Client: The target is a bacterial (2Fe-2S) ferredoxin domain-containing protein: MDKTKLQENAAKLGIGKYSRHVLLCTGLTCCTEKEGLEAWEELKKQIKEQGLTSGDNACYRTKVGCLRLCESGPIATVYPEGIWYASMTKENIGALVESHLVNGKPLEDLVITKNPLPRDQASSKES

The starting antibody Fv is: VH: QVQLVQSGAEVKKPGSSVKVSCKASGGSFSIHSFHWVRQAPGQGLEWIGRIFPLYDKTNYNQKFKGRATITADKSTSTAYMELSSLRSEDTAVYYCARVDYGRGMLLGYWGQGTLVTVSS VL: QIQLTQSPSSLSASVGDRVTITCSASSSVWYVYWYQQKPGKAPKAWIYYTGSLASGVPSRFSGSGSGTDYTLTISSLQPEDFATYYCQQNARGLYTFGGGTKVEIK

This is the structural model for those sequences.
């Protein structure tokens, strides 16, 4: 393993420089593979088009196989706020990006639950 | 299906104001961006501004800042555009349009247009 | 604010012709969107994300480009394609339209 090369590649990806992380479930347990991958592609394009790949509001995104909520997917989480979303189909990604990622305000209609990190009890009071 | 129905044609005098409405149906109003675009006779499309109704977040074409006000009423699923200090150059068809999320930032749904005529 | 310049402003063509419309941005954008408008009617969504066809758009239409230079191409012009075409971009939430290209019967 070449740790220095990995660190250089991580820096090129902006790891260490982003303010939010979106994890999107594309696995067969929460949604169909087609639904998940379409939502994933839309998320990548919207993050790019809205200027969220760098800067103070940079948003990193990760495609995951399972978030253990196996119904009403695609399931997404956004950290550090710890907001868990259902029904993140490609048609809802634009609303997620506009509301939460651009404007900092959760898309409340699709929120399942909240678990902010670090564990600061104050953030669990607001929906 | 998503439908956008706009208010009727208006005739206005220079210096007055006009407020055009756009009632949306068949979709989720508060979480979709609504845009106003005008077209003067024989001319191209000109973007006025937009609103994201959930948080009343607006963006305006700088040409219209200070004269245009875009609002939304979530209880009636209606977007509004008000243009003040009207001049003859503001004679145009005013369209509302809604973003088609899933297809980027495409304006996928359009109202029928509202003719605003400014004449003395 | 990013300006979009369309070329040509109008063109005359015959049924069956290959038509190409250009849209040049004053600075780089990620994607360009296209709309078709017929006289007396609202614009219709036509192409999104530069090259993806909106619902119901015939496969003879295509879009391409990157950076500052974008095109809409009609491979074999049909009677229903005579219209005005507008490009659009939305960098930083600020929308701009090109000036339009009118495609007319020769």
């Amino acid at each position: 393993m070449d740790k220095t090369k990995l660190q250089e590649n991580a820096a090129k990806l902006g790891i260490g420089k982003y303010s939010r992380h979106v994890l999107l479930c594309t696995g067969l347990t929460c949604c169909t593979e087609k639904e998940g991958l379409e939502a994933w592609e839309e998320l990548k394009k919207q993050i790019k088009e809205q200027g969220l790949t760098s800067g103070d509001n940079a948003c990193y995104r990760t495609k995951v196989g399972c978030l253990r909520l196996c119904e009403s997917g695609p399931i997404a989480t956004v950290y550090p706020e710890g907001i868990w979303y259902a029904s993140m189909t490609k048609e809802n990604i634009g609303a997620l990006v506009e509301s939460h990622l651009v404007n900092g305000k959760p898309l409340e209609d699709l929120v399942i639950t909240k678990n902010p990190l670090p564990r600061d009890q104050a953030s669990s009071k607001e929906s | 299906q998503v439908q956008l129905v706009q208010s009727g044609a208006e005739v206005k005098k220079p210096g007055s104001s006009v407020k055009v409405s756009c009632k949306a149906s068949g979709g989720s109003f508060s979480i979709h961006s609504f845009h106003w675009v005008r077209q003067a006779p024989g001319q191209g499309l000109e973007w006025i501004g937009r609103i994201f109704p959930l948080y009343d977040k607006t963006n305006y074409n700088q040409k219209f800042k200070g004269r245009a006000t875009i609002t939304a009423d979530k209880s009636t699923s209606t977007a509004y555009m008000e243009l003040s200090s009207l001049r003859s150059e503001d004679t145009a068809v005013y369209y509302c349009a809604r973003v088609d999320y899933g297809r980027g930032m495409l304006l996928g749904y359009w109202g029928q247009g509202t003719l605003v005529t400014v004449s003395s | 604010q990013i300006q979009l310049t369309q070329s040509p402003s109008s063109l005359s063509a015959s049924v069956g012709d290959r038509v190409t419309i250009t849209c040049s941005a004053s600075s780089s954008v990620w994607y360009v969107y296209w709309y078709q408008q017929k006289p007396g009617k609202a614009p219709k969504a036509w192409i999104y994300y530069t090259g993806s066809l909106a619902s119901g758009v015939p496969s003879r239409f295509s879009g391409s480009g990157s950076g500052t230079d974008y095109t809409l191409t009609i491979s074999s012009l049909q009677p229903e394609d005579f219209a005005t075409y507008y490009c659009q971009q939305n960098a930083r939430g600020l929308y701009t339209f090109g000036g339009g290209t009118k495609v007319e019967i020769k």

What does the site look like?

Consultant: It is mostly helical. The light chain covers target Glu42, Lys45, Lys48 and Glu49, while heavy CDR-H1 and CDR-H2 meet the stretch from target Ala95 to Leu107. CDR-H3 bridges these patches. Numbering is sequential along each chain. Every structure and binding outcome here is computed, not measured.

Client: What does changing light Tyr31 to Ile and light Tyr49 to Trp do to binding?

Consultant: It is predicted to impair binding severely. Light Tyr31 lies against target Lys45 and Glu49, and light Tyr49 hydrogen-bonds to target Glu42. The variant has no reliable pose, so neither replacement can be singled out. The start remains the current lead.

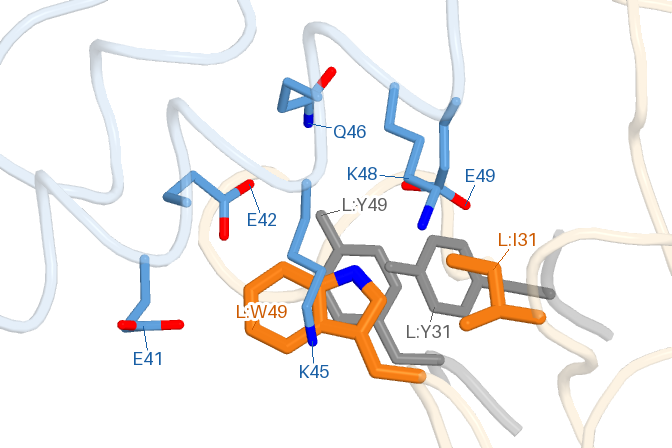
Light Tyr31 to Ile and Tyr49 to Trp, with old side chains gray, new ones orange, and target residues, including Glu42, Lys45 and Glu49, blue. Each close-up shows one of several predicted models, with close polar atoms joined by dashes; the text goes by what most predictions agree on, which may be fewer bonds.

Client: If heavy Gly102 to Ser were built, would it beat the current lead?

Consultant: Probably not; it is predicted to fall short. The glycine grazes target Glu42, Lys90 and Glu91, whereas serine presses against Glu91. Hydrogen bonds to target Glu98 appear elsewhere, and heavy Gly104 loses its bond to target Gln46. A side chain here may shift CDR-H3 unfavorably.

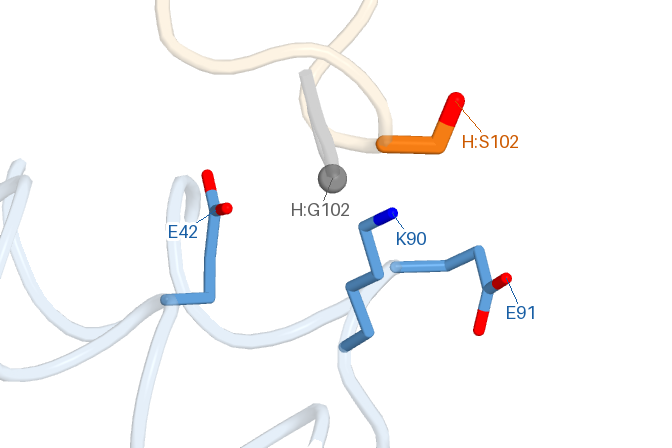
Heavy Gly102 to Ser beside target Glu42, Lys90 and Glu91.

Client: What is the expected outcome of heavy Gly104 to Ala?

Consultant: Binding is likely to be greatly impaired. The glycine's backbone hydrogen-bonds to target Glu42 and Gln46, and with alanine the complex cannot be placed confidently. Perhaps even a methyl group is too large, or the loop needs a backbone shape that favors glycine.

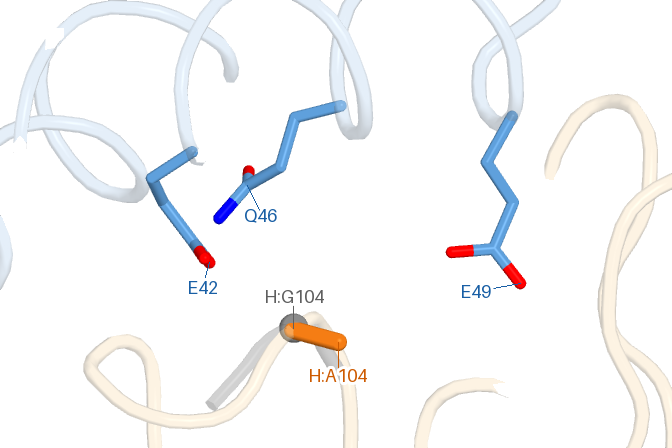
Heavy Gly104 to Ala with target Glu42, Gln46 and Glu49.

Client: With heavy Tyr55 to Arg and heavy Tyr101 to Arg, does the design hold on as well?

Consultant: No, it is predicted to hold on far less well. Heavy Arg55 still touches target Lys105 but lacks the tyrosine's hydrogen bond to the Pro106 backbone. Heavy Arg101 leaves target Gly94 and Ala95 to bond with Asn92 and the Glu91 backbone. These polar contacts apparently cannot make up for what the rings provide.

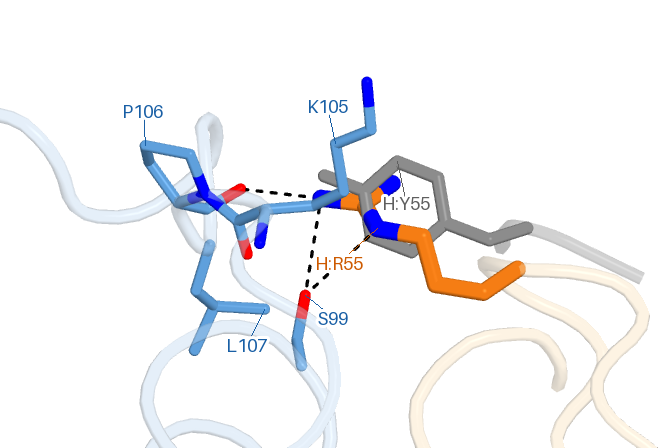
Heavy Tyr55 to Arg near target Lys105, Pro106 and Leu107.

Client: Which binds more strongly, the current lead or heavy Tyr101 to Phe with heavy Gly102 to Ala?

Consultant: The current lead, by prediction. Heavy Phe101 still covers target Gly94 and Ala95, also reaching Glu98, while heavy Ala102 leans on target Lys90 and Glu91. The backbone bond to target Gln46 passes from heavy Gly104 to heavy Phe101. The result echoes the serine at heavy 102, although the missing tyrosine hydroxyl may also matter.

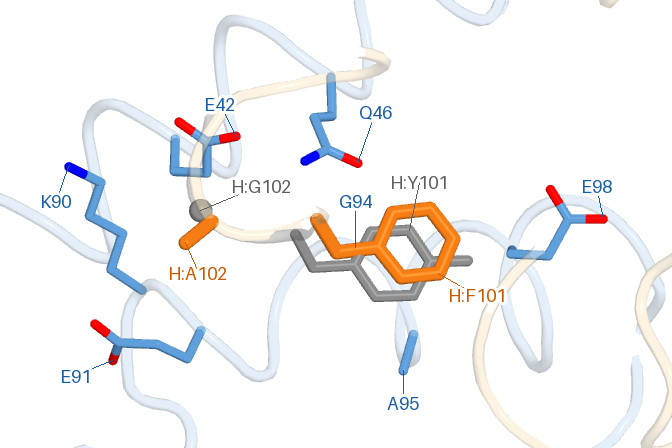
Heavy Tyr101 to Phe and Gly102 to Ala with target Lys90, Glu91, Gly94, Ala95 and Glu98.

Client: What does light Tyr31 to Phe do?

Consultant: It leaves predicted binding about unchanged, and the current lead stays. Phenylalanine rests on target Lys45 and Glu49 just as tyrosine does, suggesting that the ring matters more here than the hydroxyl.

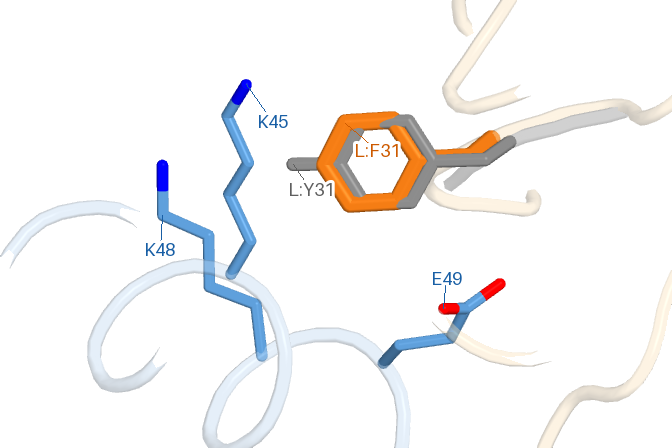
Light Tyr31 to Phe beside target Lys45, Lys48 and Glu49.

Client: Would heavy Arg50 to Tyr with heavy Gly104 to Ile beat the current lead?

Consultant: Probably not; it is expected to fall far short. It removes the arginine that forms a salt bridge with target Glu98 and adds a branched side chain where the loop backbone meets target Glu42 and Gln46. No dependable pose emerges. Given the alanine result, heavy Ile104 could be enough to explain this, but it isn't isolated.

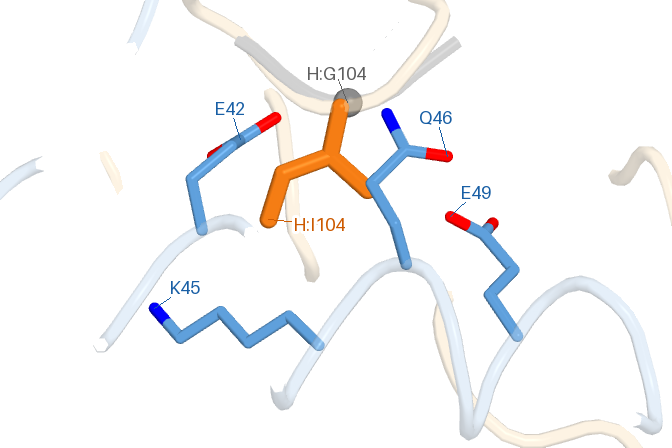
Heavy Gly104 to Ile, laid onto the earlier design's pose, with target Glu42, Lys45, Gln46 and Glu49.

Client: What should I expect from light Asn90 to Gln?

Consultant: Predicted binding improves, making this the current lead. The asparagine in CDR-L3 hydrogen-bonds to target Glu49, while the longer glutamine only brushes Glu49 and Gln50 in this model. Heavy Met105 gains packing against target Glu49, but the contacts don't clearly explain the improvement.

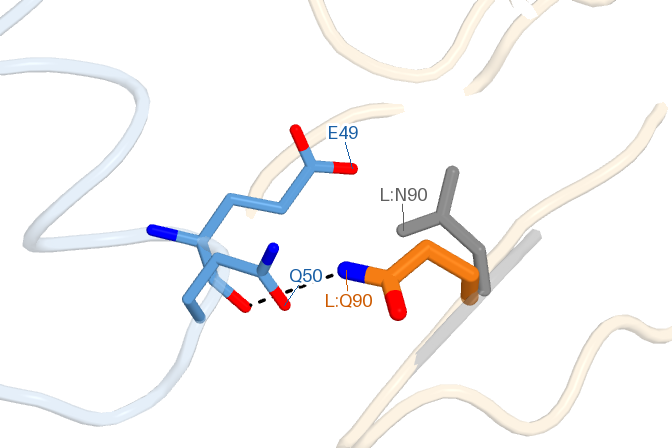
Light Asn90 to Gln near target Glu49 and Gln50.

Client: Does it hold on as well with light Tyr31 to Lys and light Tyr49 to Phe?

Consultant: No, its modelled hold is much weaker. Light Lys31 gives up the packing on target Lys45 and Glu49. Light Phe49 still meets target Lys45 but has no hydroxyl for Glu42, and light Trp30 loses its bond to the target Lys48 backbone. A flexible positive side chain may be a poor substitute for a ring beside the target's lysines, though either replacement could be responsible.

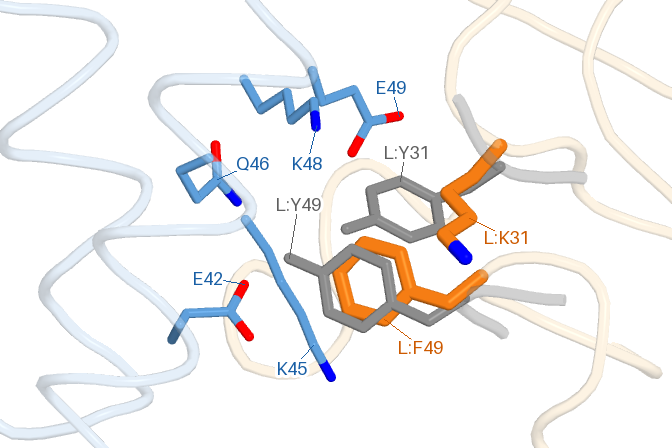
Light Tyr31 to Lys and Tyr49 to Phe with target Glu42, Lys45, Lys48 and Glu49.

Client: How does light Trp30 to Ala with light Val32 to Ile rank against the current lead?

Consultant: The variant appears stronger in the predictions, and both replacements carry forward. Light Ala30 still contacts target Lys48 and Glu49, without tryptophan's hydrogen bond to the Lys48 backbone. Light 32 makes no lasting target contact either way. Elsewhere some packing is lost, but light Tyr31 reaches target Lys48, heavy Lys57 meets target Asn103, and heavy Tyr101 bonds to target Glu98. The pair may let the Fv settle differently.

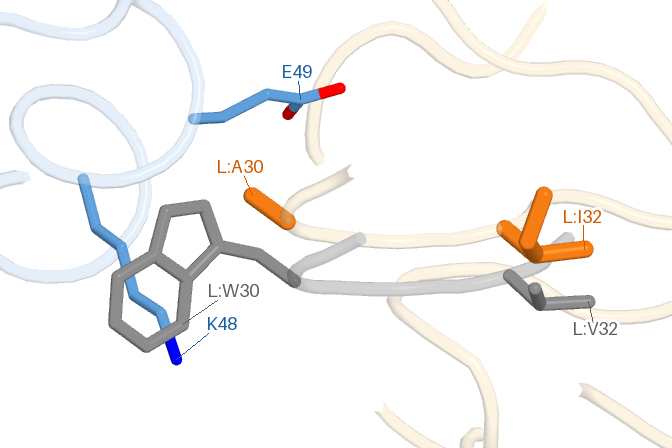
Light Trp30 to Ala and Val32 to Ile with target Lys48 and Glu49.

Client: What is the effect of heavy Arg50 to Ile with light Arg92 to Tyr?

Consultant: It impairs predicted binding. In the current lead, heavy Arg50 pairs with the negative charge of target Glu98, and light Arg92 hydrogen-bonds to target Gln50 and Gly51. Neither new residue engages the target consistently. The bonds from heavy Tyr101 to target Glu98 and from light Gln90 to target Glu49, both present in this lead, also disappear. Lost polar contacts plausibly explain the decline.

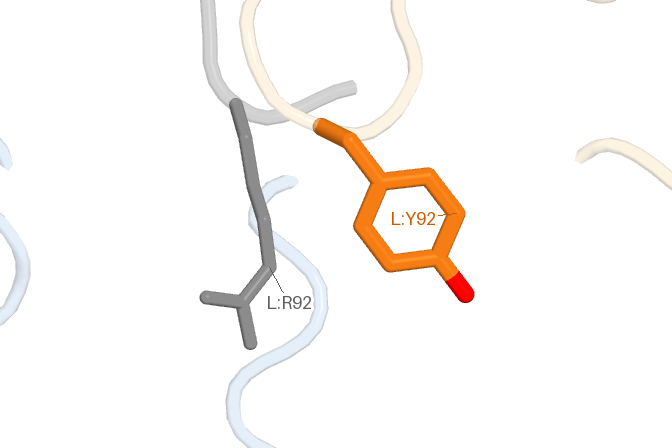
Light Arg92 to Tyr, with the old binder laid onto the new pose and no target residue near enough to draw.

Client: Would a design with heavy Gly102 to Ser and light Thr50 to Ala come out ahead?

Consultant: Probably not; its computed binding is weaker. Light 50 stays clear of the target with either residue, while heavy Ser102 again presses on target Glu91. Serine is the likelier cause, since it is also unfavorable alone.

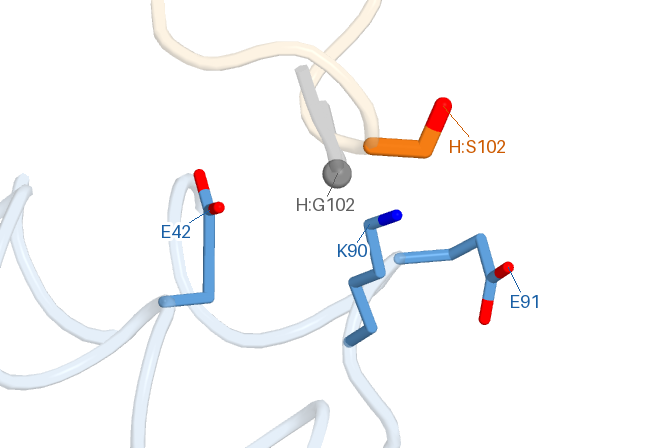
Heavy Gly102 to Ser with target Glu42, Lys90 and Glu91.

Client: What is the expected outcome of heavy Phe52 to Ser with light Tyr33 to Asn?

Consultant: Binding is likely to be far poorer. Heavy Phe52 sits against target Ala95 and Ser99, and light Tyr33 both packs against and hydrogen-bonds to target Glu49. Short polar residues probably cannot fill those spaces, but there is no trustworthy pose to show which loss matters more.

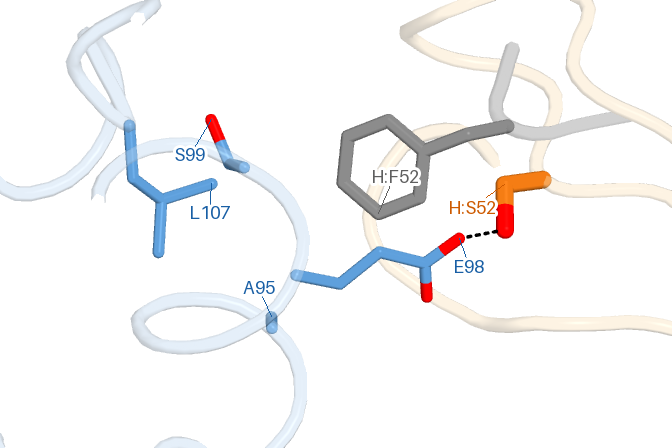
Heavy Phe52 to Ser near target Ala95, Glu98, Ser99 and Leu107.

Client: With heavy Lys57 to Asn and light Ala91 to Leu, does the design still hold on?

Consultant: Yes, and it is predicted to hold on better, so it becomes the current lead. Light Leu91 packs against target Gln50, which alanine hardly reaches, while heavy Asn57 eases away from target Asn103. Heavy Ser33 gains a bond to target Glu98, heavy Phe52 reaches target Leu107, and heavy Met105 meets target Gln46. Better packing may explain the gain, though neither replacement is isolated. Heavy Gly104 loses its bond to target Gln46 here too, so that bond seems dispensable.

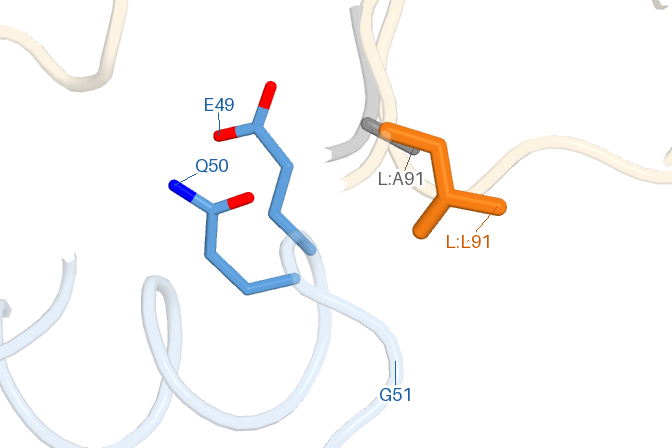
Light Ala91 to Leu beside target Glu49, Gln50 and Gly51.

Client: Which binds more strongly, the current lead or heavy Gly102 to Tyr with heavy Gly104 to Tyr?

Consultant: The current lead, by a wide predicted margin. Heavy Gly102 skims target Glu42, Lys90 and Glu91, and the heavy Gly104 backbone bonds to target Glu42. The variant finds no convincing pose, presumably because this loop cannot accommodate such bulky rings.

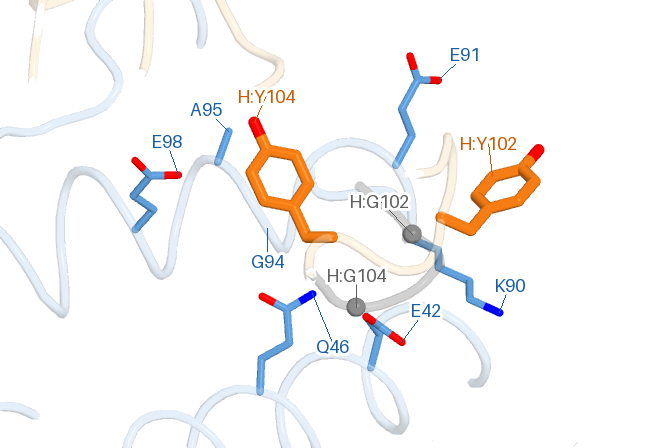
Heavy Gly102 to Tyr and Gly104 to Tyr with target Glu42, Gln46, Lys90 and Glu91.

Client: Which design is best overall?

Consultant: The one carrying heavy Lys57 to Asn and light Trp30 to Ala, Val32 to Ile, Asn90 to Gln and Ala91 to Leu. It is predicted to bind far better than the start, with a confidently modelled interface.

Its sequence is: VH: QVQLVQSGAEVKKPGSSVKVSCKASGGSFSIHSFHWVRQAPGQGLEWIGRIFPLYDNTNYNQKFKGRATITADKSTSTAYMELSSLRSEDTAVYYCARVDYGRGMLLGYWGQGTLVTVSS VL: QIQLTQSPSSLSASVGDRVTITCSASSSVAYIYWYQQKPGKAPKAWIYYTGSLASGVPSRFSGSGSGTDYTLTISSLQPEDFATYYCQQQLRGLYTFGGGTKVEIK

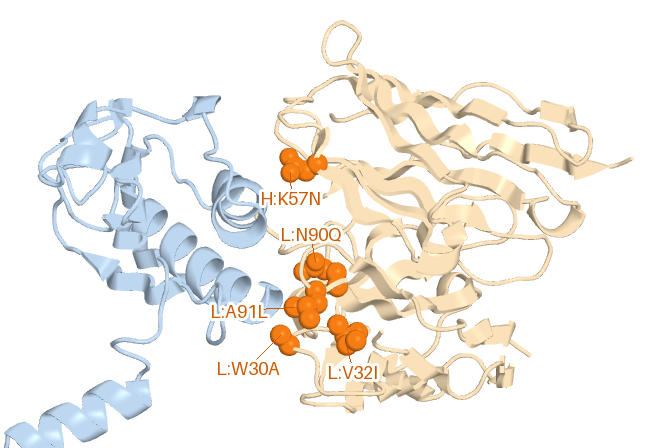
The whole final complex, with the target pale blue, the binder pale orange, and side chains that differ from the start as orange spheres.

Client: So what does this target want from a binder?

Consultant: Along the target helix from Glu42 to Gln50, the predictions favor aromatic rings lying against long charged side chains. Light 31 accepts tyrosine or phenylalanine, while light Tyr33 and Tyr49 add hydrogen bonds to target Glu49 and Glu42, respectively. Small light Ala30, paired with light Ile32, is favored nearby. Around target Gln50, light Gln90 and Arg92 supply hydrogen bonds and light Leu91 supplies packing.

On the other patch, the predictions favor surrounding target Glu98 with a positive charge from heavy Arg50 and hydroxyls from heavy Ser33 and Tyr101. The rings of heavy Tyr101, Phe52 and Tyr55 cover the surface from target Gly94 to Leu107. Many of these positions change only in pairs, so their individual weight is uncertain.

The predictions argue against trading those rings, or the light-chain interface tyrosines, for short or charged residues, and against removing the contacting arginines together. Most clearly, they favor keeping glycine at heavy 102 and especially heavy 104, where every design that adds a side chain fares worse.